Recognition of LptC by a designed minibinder

A lone tyrosine, set in a β-strand among aliphatic and polar neighbors, marks the site studied here on LptC, the periplasmic protein of the lipopolysaccharide export ABC transporter, from a Saprospiraceae bacterium.

Target sequence: MKYCIFIGLLLLLAASSCRKEAPVEDESLMALLRQGIEVGDSVQILYSDSARLKVMIEAPVMYQETNRRYHIQTFPKGIYVEFYDEEGVLTSTLRANYAQRKEQDRQVIVKDNVVYQSVQGDKLETSELMWNENDRLISTDKPYRLRRANGDLANGLMGFTANESFTYFKSHSVYNRFLFEEHKTDTLP

The 64-residue starting binder: ERYDFSEARALAIAERQAERLPPGARIRMRFKISDDRYILVRAIRDRDGSVRVEVRPLRDPRRQ

All structures were predicted, and every effect on binding was a computed judgment of the modelled interface rather than a measurement. Target residues are labeled as such below; all others belong to the binder.

1. F5E, in the binder's N-terminal loop, ranked about level with the starting design. The model could not place the binder reliably with either phenylalanine or glutamate, so there were no contacts to compare. The start remained the working design.

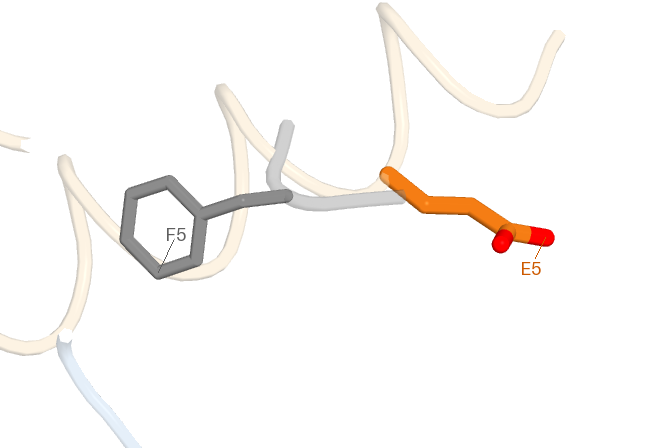
F5E with the old binder superposed on the new and no target residue near enough to draw; close-ups show old side chains in gray, new in orange and target residues in blue. Dashes in these pictures mark polar contacts in a single prediction; only those that persist from model to model count as bonds in the text.

2. R30Y, in the first strand, was disfavored by the calculation. A cation gave way to an aromatic ring, but neither version had a dependable placement to explain the difference. R30 stayed.

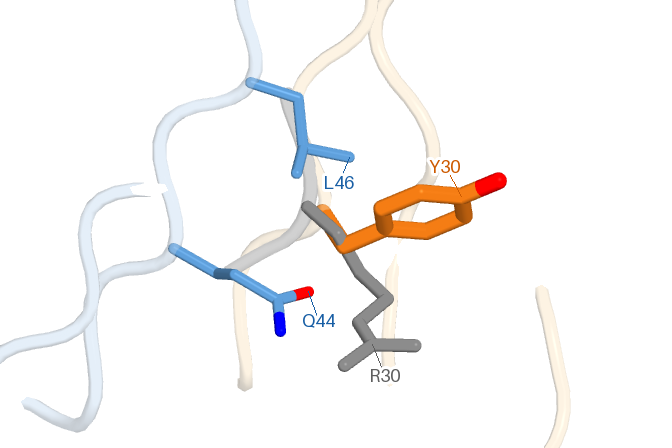
R30Y with target Q44 and L46, the old binder superposed on the new.

3. Q17E, in the first helix, was computed to be favorable. The previously unsettled binder took up a defined position, with E17 forming a salt bridge to target R101. This pairing probably outweighed the repulsion from nearby target E103. The mutation entered the working design.

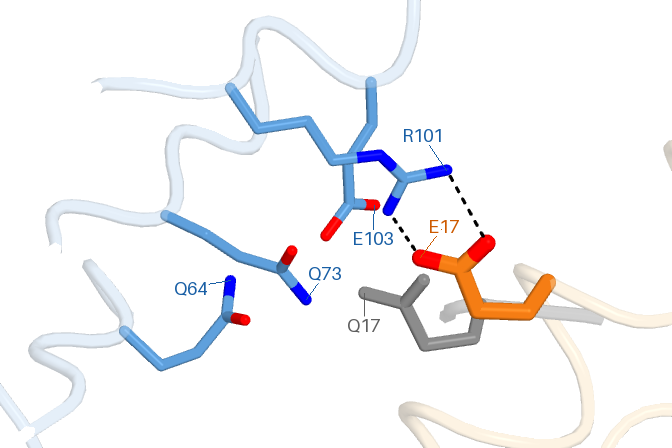
Q17E with target Q64, Q73, R101 and E103.

4. E17K reversed that charge and ranked lower. The salt bridge was lost, along with any reliable placement. Of glutamine, glutamate and lysine, only the acid settled the complex, suggesting that target R101 mattered more here than target E103. E17 was retained.

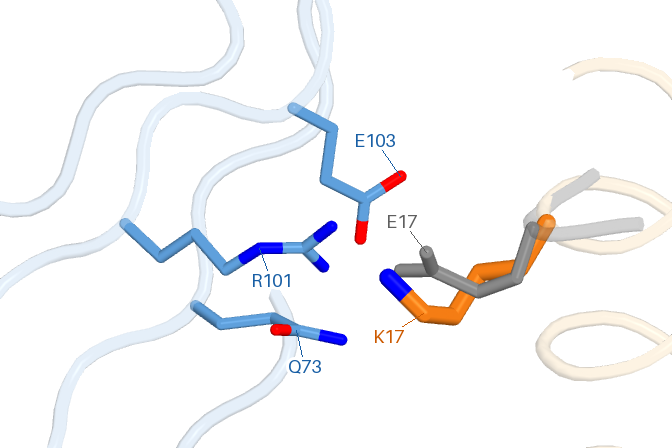
E17K superposed on the earlier complex, with target Q73, R101 and E103.

5. S6L, in the N-terminal loop, made the binder less likely to bind, by the model. S6 had made no consistent contact with the target, yet leucine left the whole arrangement uncertain. The contacts offered no explanation, and serine stayed.

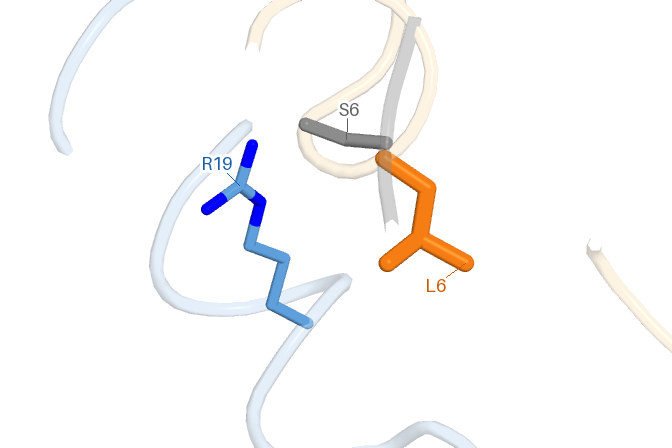
S6L superposed on the earlier complex, with target R19.

6. Y3W, in the same loop, was computed to be unfavorable. Y3 had rested against target D41 and hydrogen-bonded to it, whereas the tryptophan variant could not be positioned with confidence. The bulkier indole, lacking a hydroxyl, may have suited this acidic neighbor poorly. Y3 was kept.

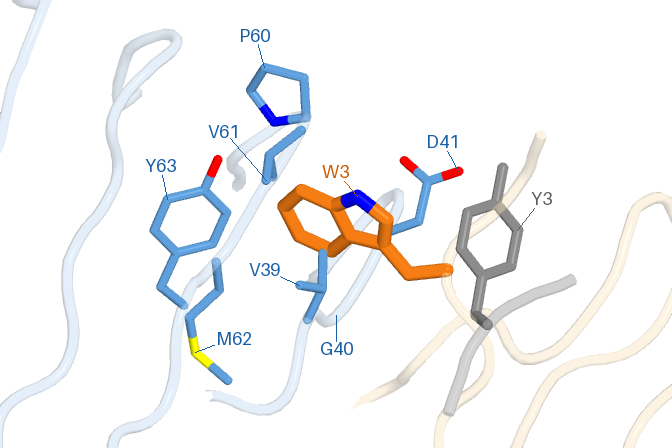
Y3W superposed on the earlier complex, with target V39 to D41 and P60 to Y63.

7. R9M, in the first helix, was strongly favored by the calculation. R9 had lain against target E38 and T66, forming a salt bridge with the former. Methionine gave up the ion pair but packed against both residues and target Q64 as well. Meanwhile, F5 gained a main-chain hydrogen bond with target V39, and S6 began hydrogen-bonding to target E38. A flexible, uncharged side chain apparently let the loop seat better and left the glutamate available to serine. M9 joined the working design.

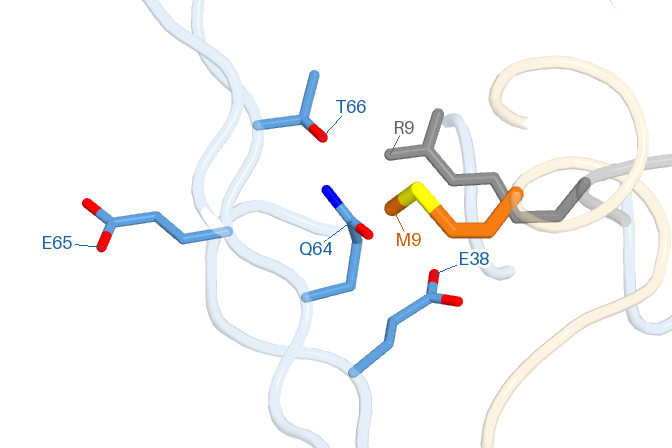
R9M with target E38, Q64, E65 and T66.

8. F31L, in the first strand, ranked far lower. The phenyl ring had packed against target V43 and M62, while leucine only grazed target V39, G40 and D41. The binder shifted, and F5 lost its main-chain bond to target V39 and its packing on target V39 and G40. Leucine was probably too small to cover the hydrophobic patch and hold the binder in place. F31 remained.

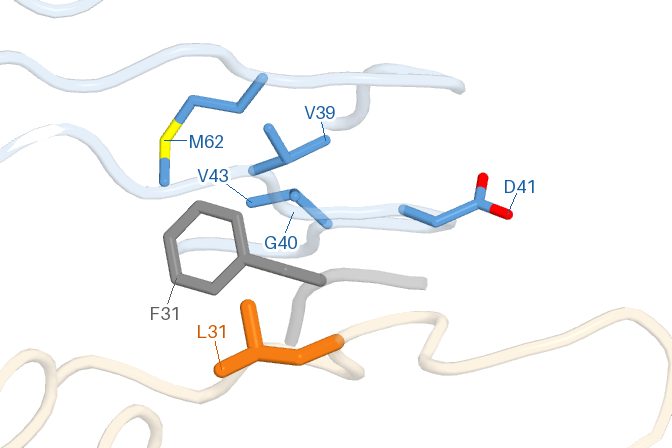
F31L with target V39, G40, D41, V43 and M62.

9. R16A, in the first helix, was strongly disfavored. Arginine had lain against target H71 and formed a salt bridge with target E103. Alanine has neither the reach nor the charge for this, which may be why the model no longer found a convincing complex. The mutation was dropped.

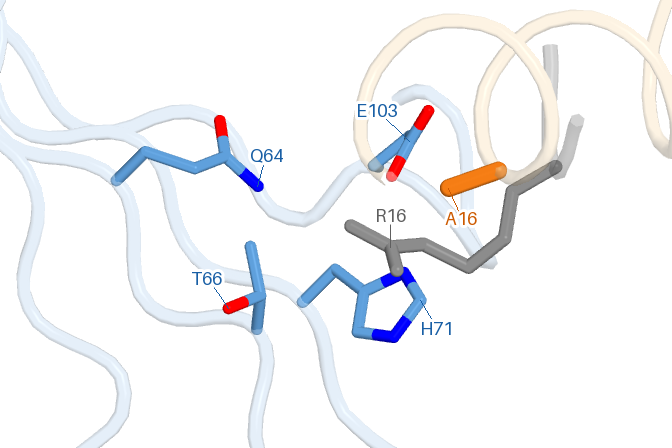
R16A with target Q64, T66, H71 and E103.

10. A12G, also in that helix, made binding more likely, by the model. Neither residue touched the target consistently. Farther along, R20 exchanged a salt bridge with target E103 for packing against target Q104. Glycine usually destabilizes a helix, and the contacts did not clearly account for the gain, though a small adjustment of the helix was possible. G12 was carried forward.

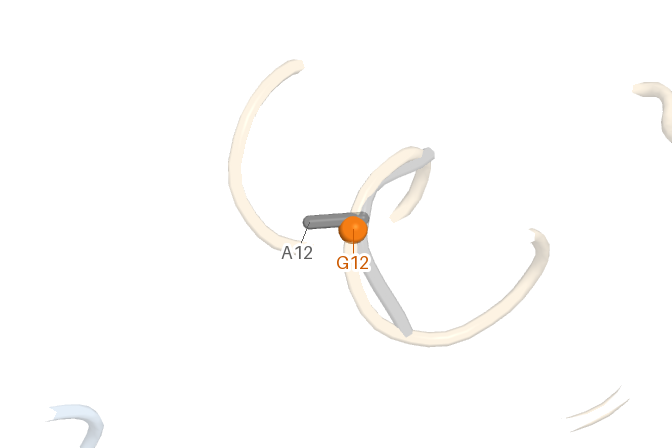
A12G with the old binder superposed on the new and no target residue near enough to draw.

11. I13T, at the next position, was computed to be highly unfavorable. Isoleucine had packed against target Q64, but the smaller, polar threonine merely brushed target Q64, Q73 and E103. A new hydrogen bond from R16 to target H71 did not compensate. Nonpolar bulk seemed to matter even opposite a polar residue, and I13 stayed.

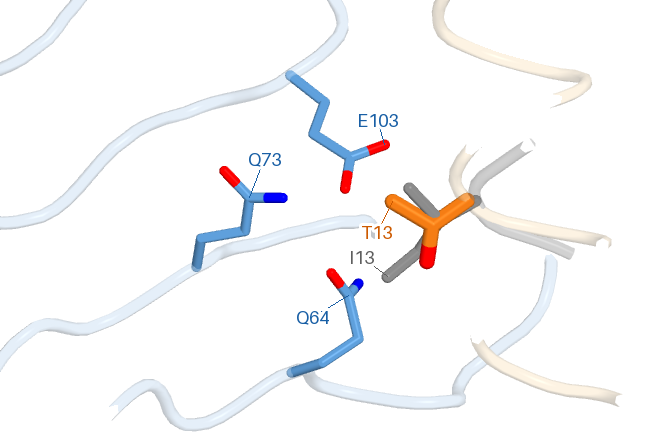
I13T with target Q64, Q73 and E103.

12. A25K, in the first strand, left the binder much less likely to bind, by the model. Alanine had nestled against target Y47 and D49. Lysine made no lasting contact, despite the chance of pairing with the aspartate. The binder moved: F5 traded its hold on target V39 and Q64 for target V43, and R20 came against target E103 and near the like charge of target R101. The spot probably lacked room for a long side chain, so A25 was kept.

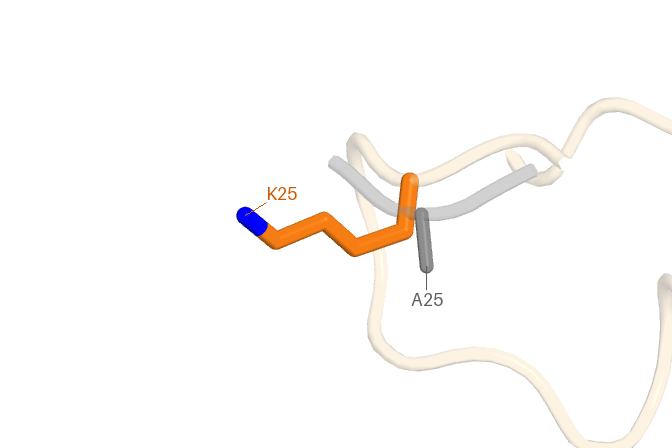
A25K with the old binder superposed on the new and no target residue near enough to draw.

13. P23V, in the loop before that strand, ranked much lower. Proline had only skimmed target D49, and valine made no regular contact, but neighboring G24 lost its main-chain hydrogen bond with target S50. Proline's constrained backbone may have shaped the turn for strand pairing. It was retained.

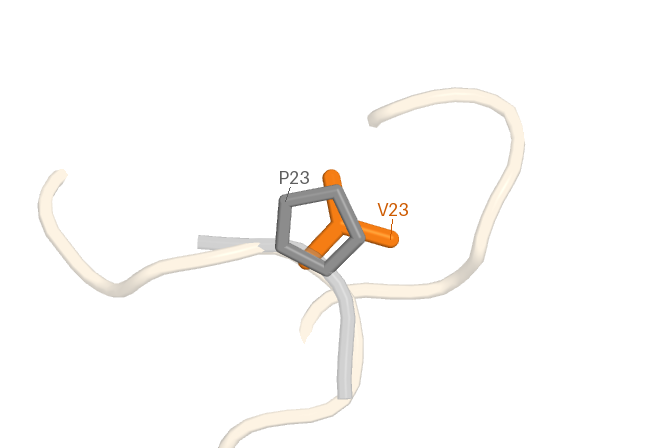
P23V, with no target residue near enough to draw.

14. D4M, in the N-terminal loop, was disfavored by the calculation. Both residues made only glancing contact with target E38 and V39, and methionine also brushed target D41. R16 gained a hydrogen bond to target H71. These changes did not explain the decline, and D4 stayed.

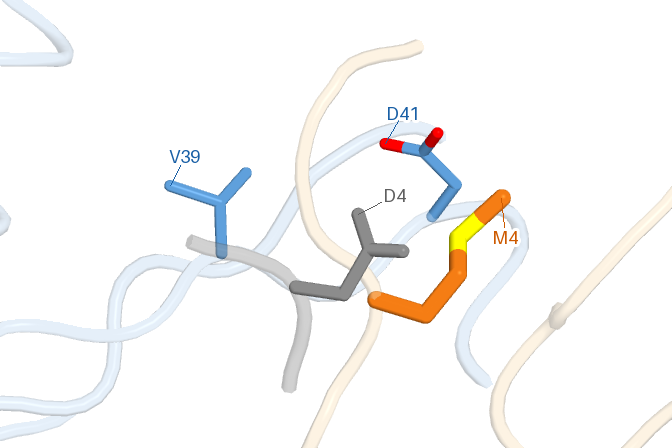
D4M with target V39 and D41.

15. F5L, next along the loop, was computed to be favorable. Leucine preserved the main-chain hydrogen bond with target V39 but gave up the ring's packing against target V39, M62 and Q64. Lost contacts hardly explained a gain, although a smaller side chain may have been easier to accommodate. L5 entered the working design.

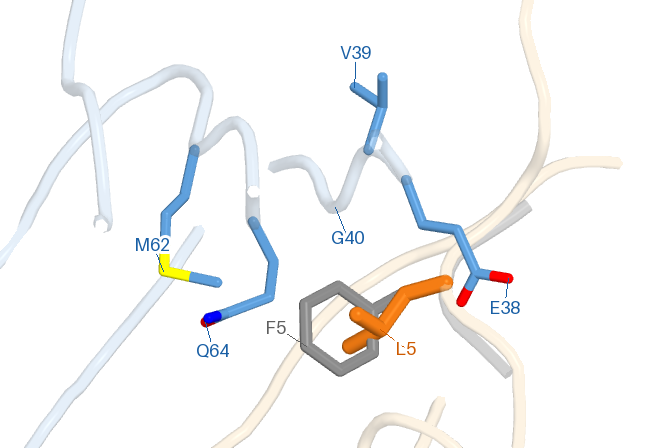
F5L with target E38, V39, G40, M62 and Q64.

16. R16K, in the first helix, ranked lower. Lysine kept the positive charge but lay against target Q64 and T66, abandoning arginine's contacts with target H71 and E103. The binder shifted, bringing L5 onto target L29 and M30 and M9 onto target L29, while R2 and Y3 lost their hold on target V39 and R2 its salt bridge to target D41. Taken with R16A, this suggested a need for arginine's reach and flat guanidinium group beyond charge alone. R16 stayed.

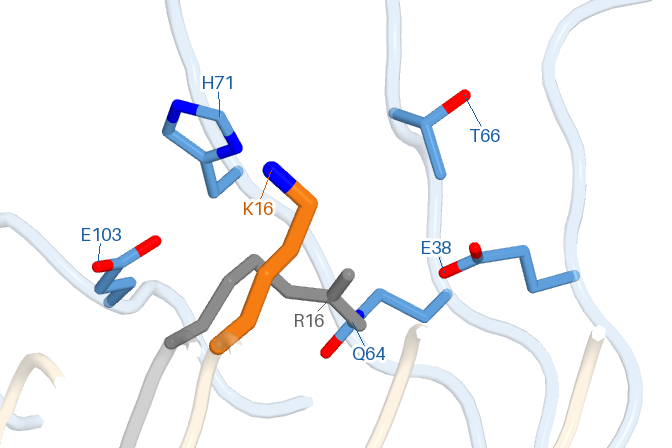
R16K with target E38, Q64, T66, H71 and E103.

The best design was the one from trial 15, carrying F5L/R9M/A12G/Q17E. It ranked far above the start and had a confidently predicted interface.

Final sequence: ERYDLSEAMALGIAEREAERLPPGARIRMRFKISDDRYILVRAIRDRDGSVRVEVRPLRDPRRQ

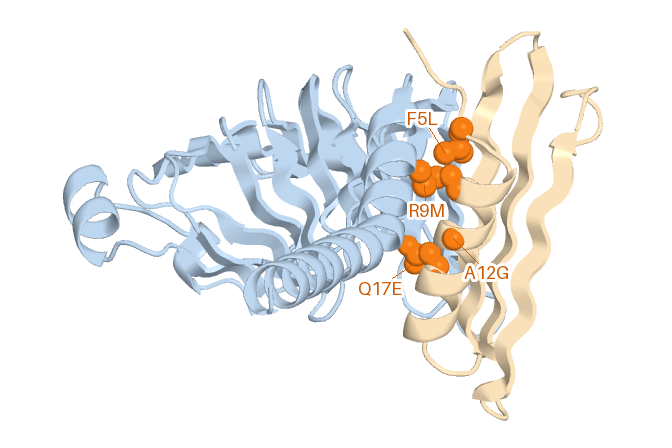
The final complex, with the target in pale blue, the binder in pale orange and side chains that differ from the start as orange spheres.

For this target, the predictions favor a binder that pairs with its backbone. In the final model, G24, R26, R28, R30 and K32 made main-chain hydrogen bonds with target S50, S48, L46, Q44 and D41, respectively, while Y3 and L5 did so with target V39. Along the strand, the calculations favor proline at 23 to lead in, a small residue at 25 against target Y47, and a phenyl ring at 31 over target V43 and M62. L21 also packed against target Y47, and I27 and M29 against target I45, though these were never varied.

On the helix, the predictions favor nonpolar methionine at 9 and isoleucine at 13 around target Q64, glycine at 12, arginine at 16 for target H71 and E103, and glutamate at 17 for target R101 and R106. In the loop they favor leucine at 5 and serine at 6, the latter bonding to target E38. They argue against shrinking 13, 16 or 31, placing lysine at 16, 17 or 25, and adding bulk at 3, 4 or 6. A salt bridge need not be preserved for its own sake, since one of the largest computed gains came from giving one up at position 9.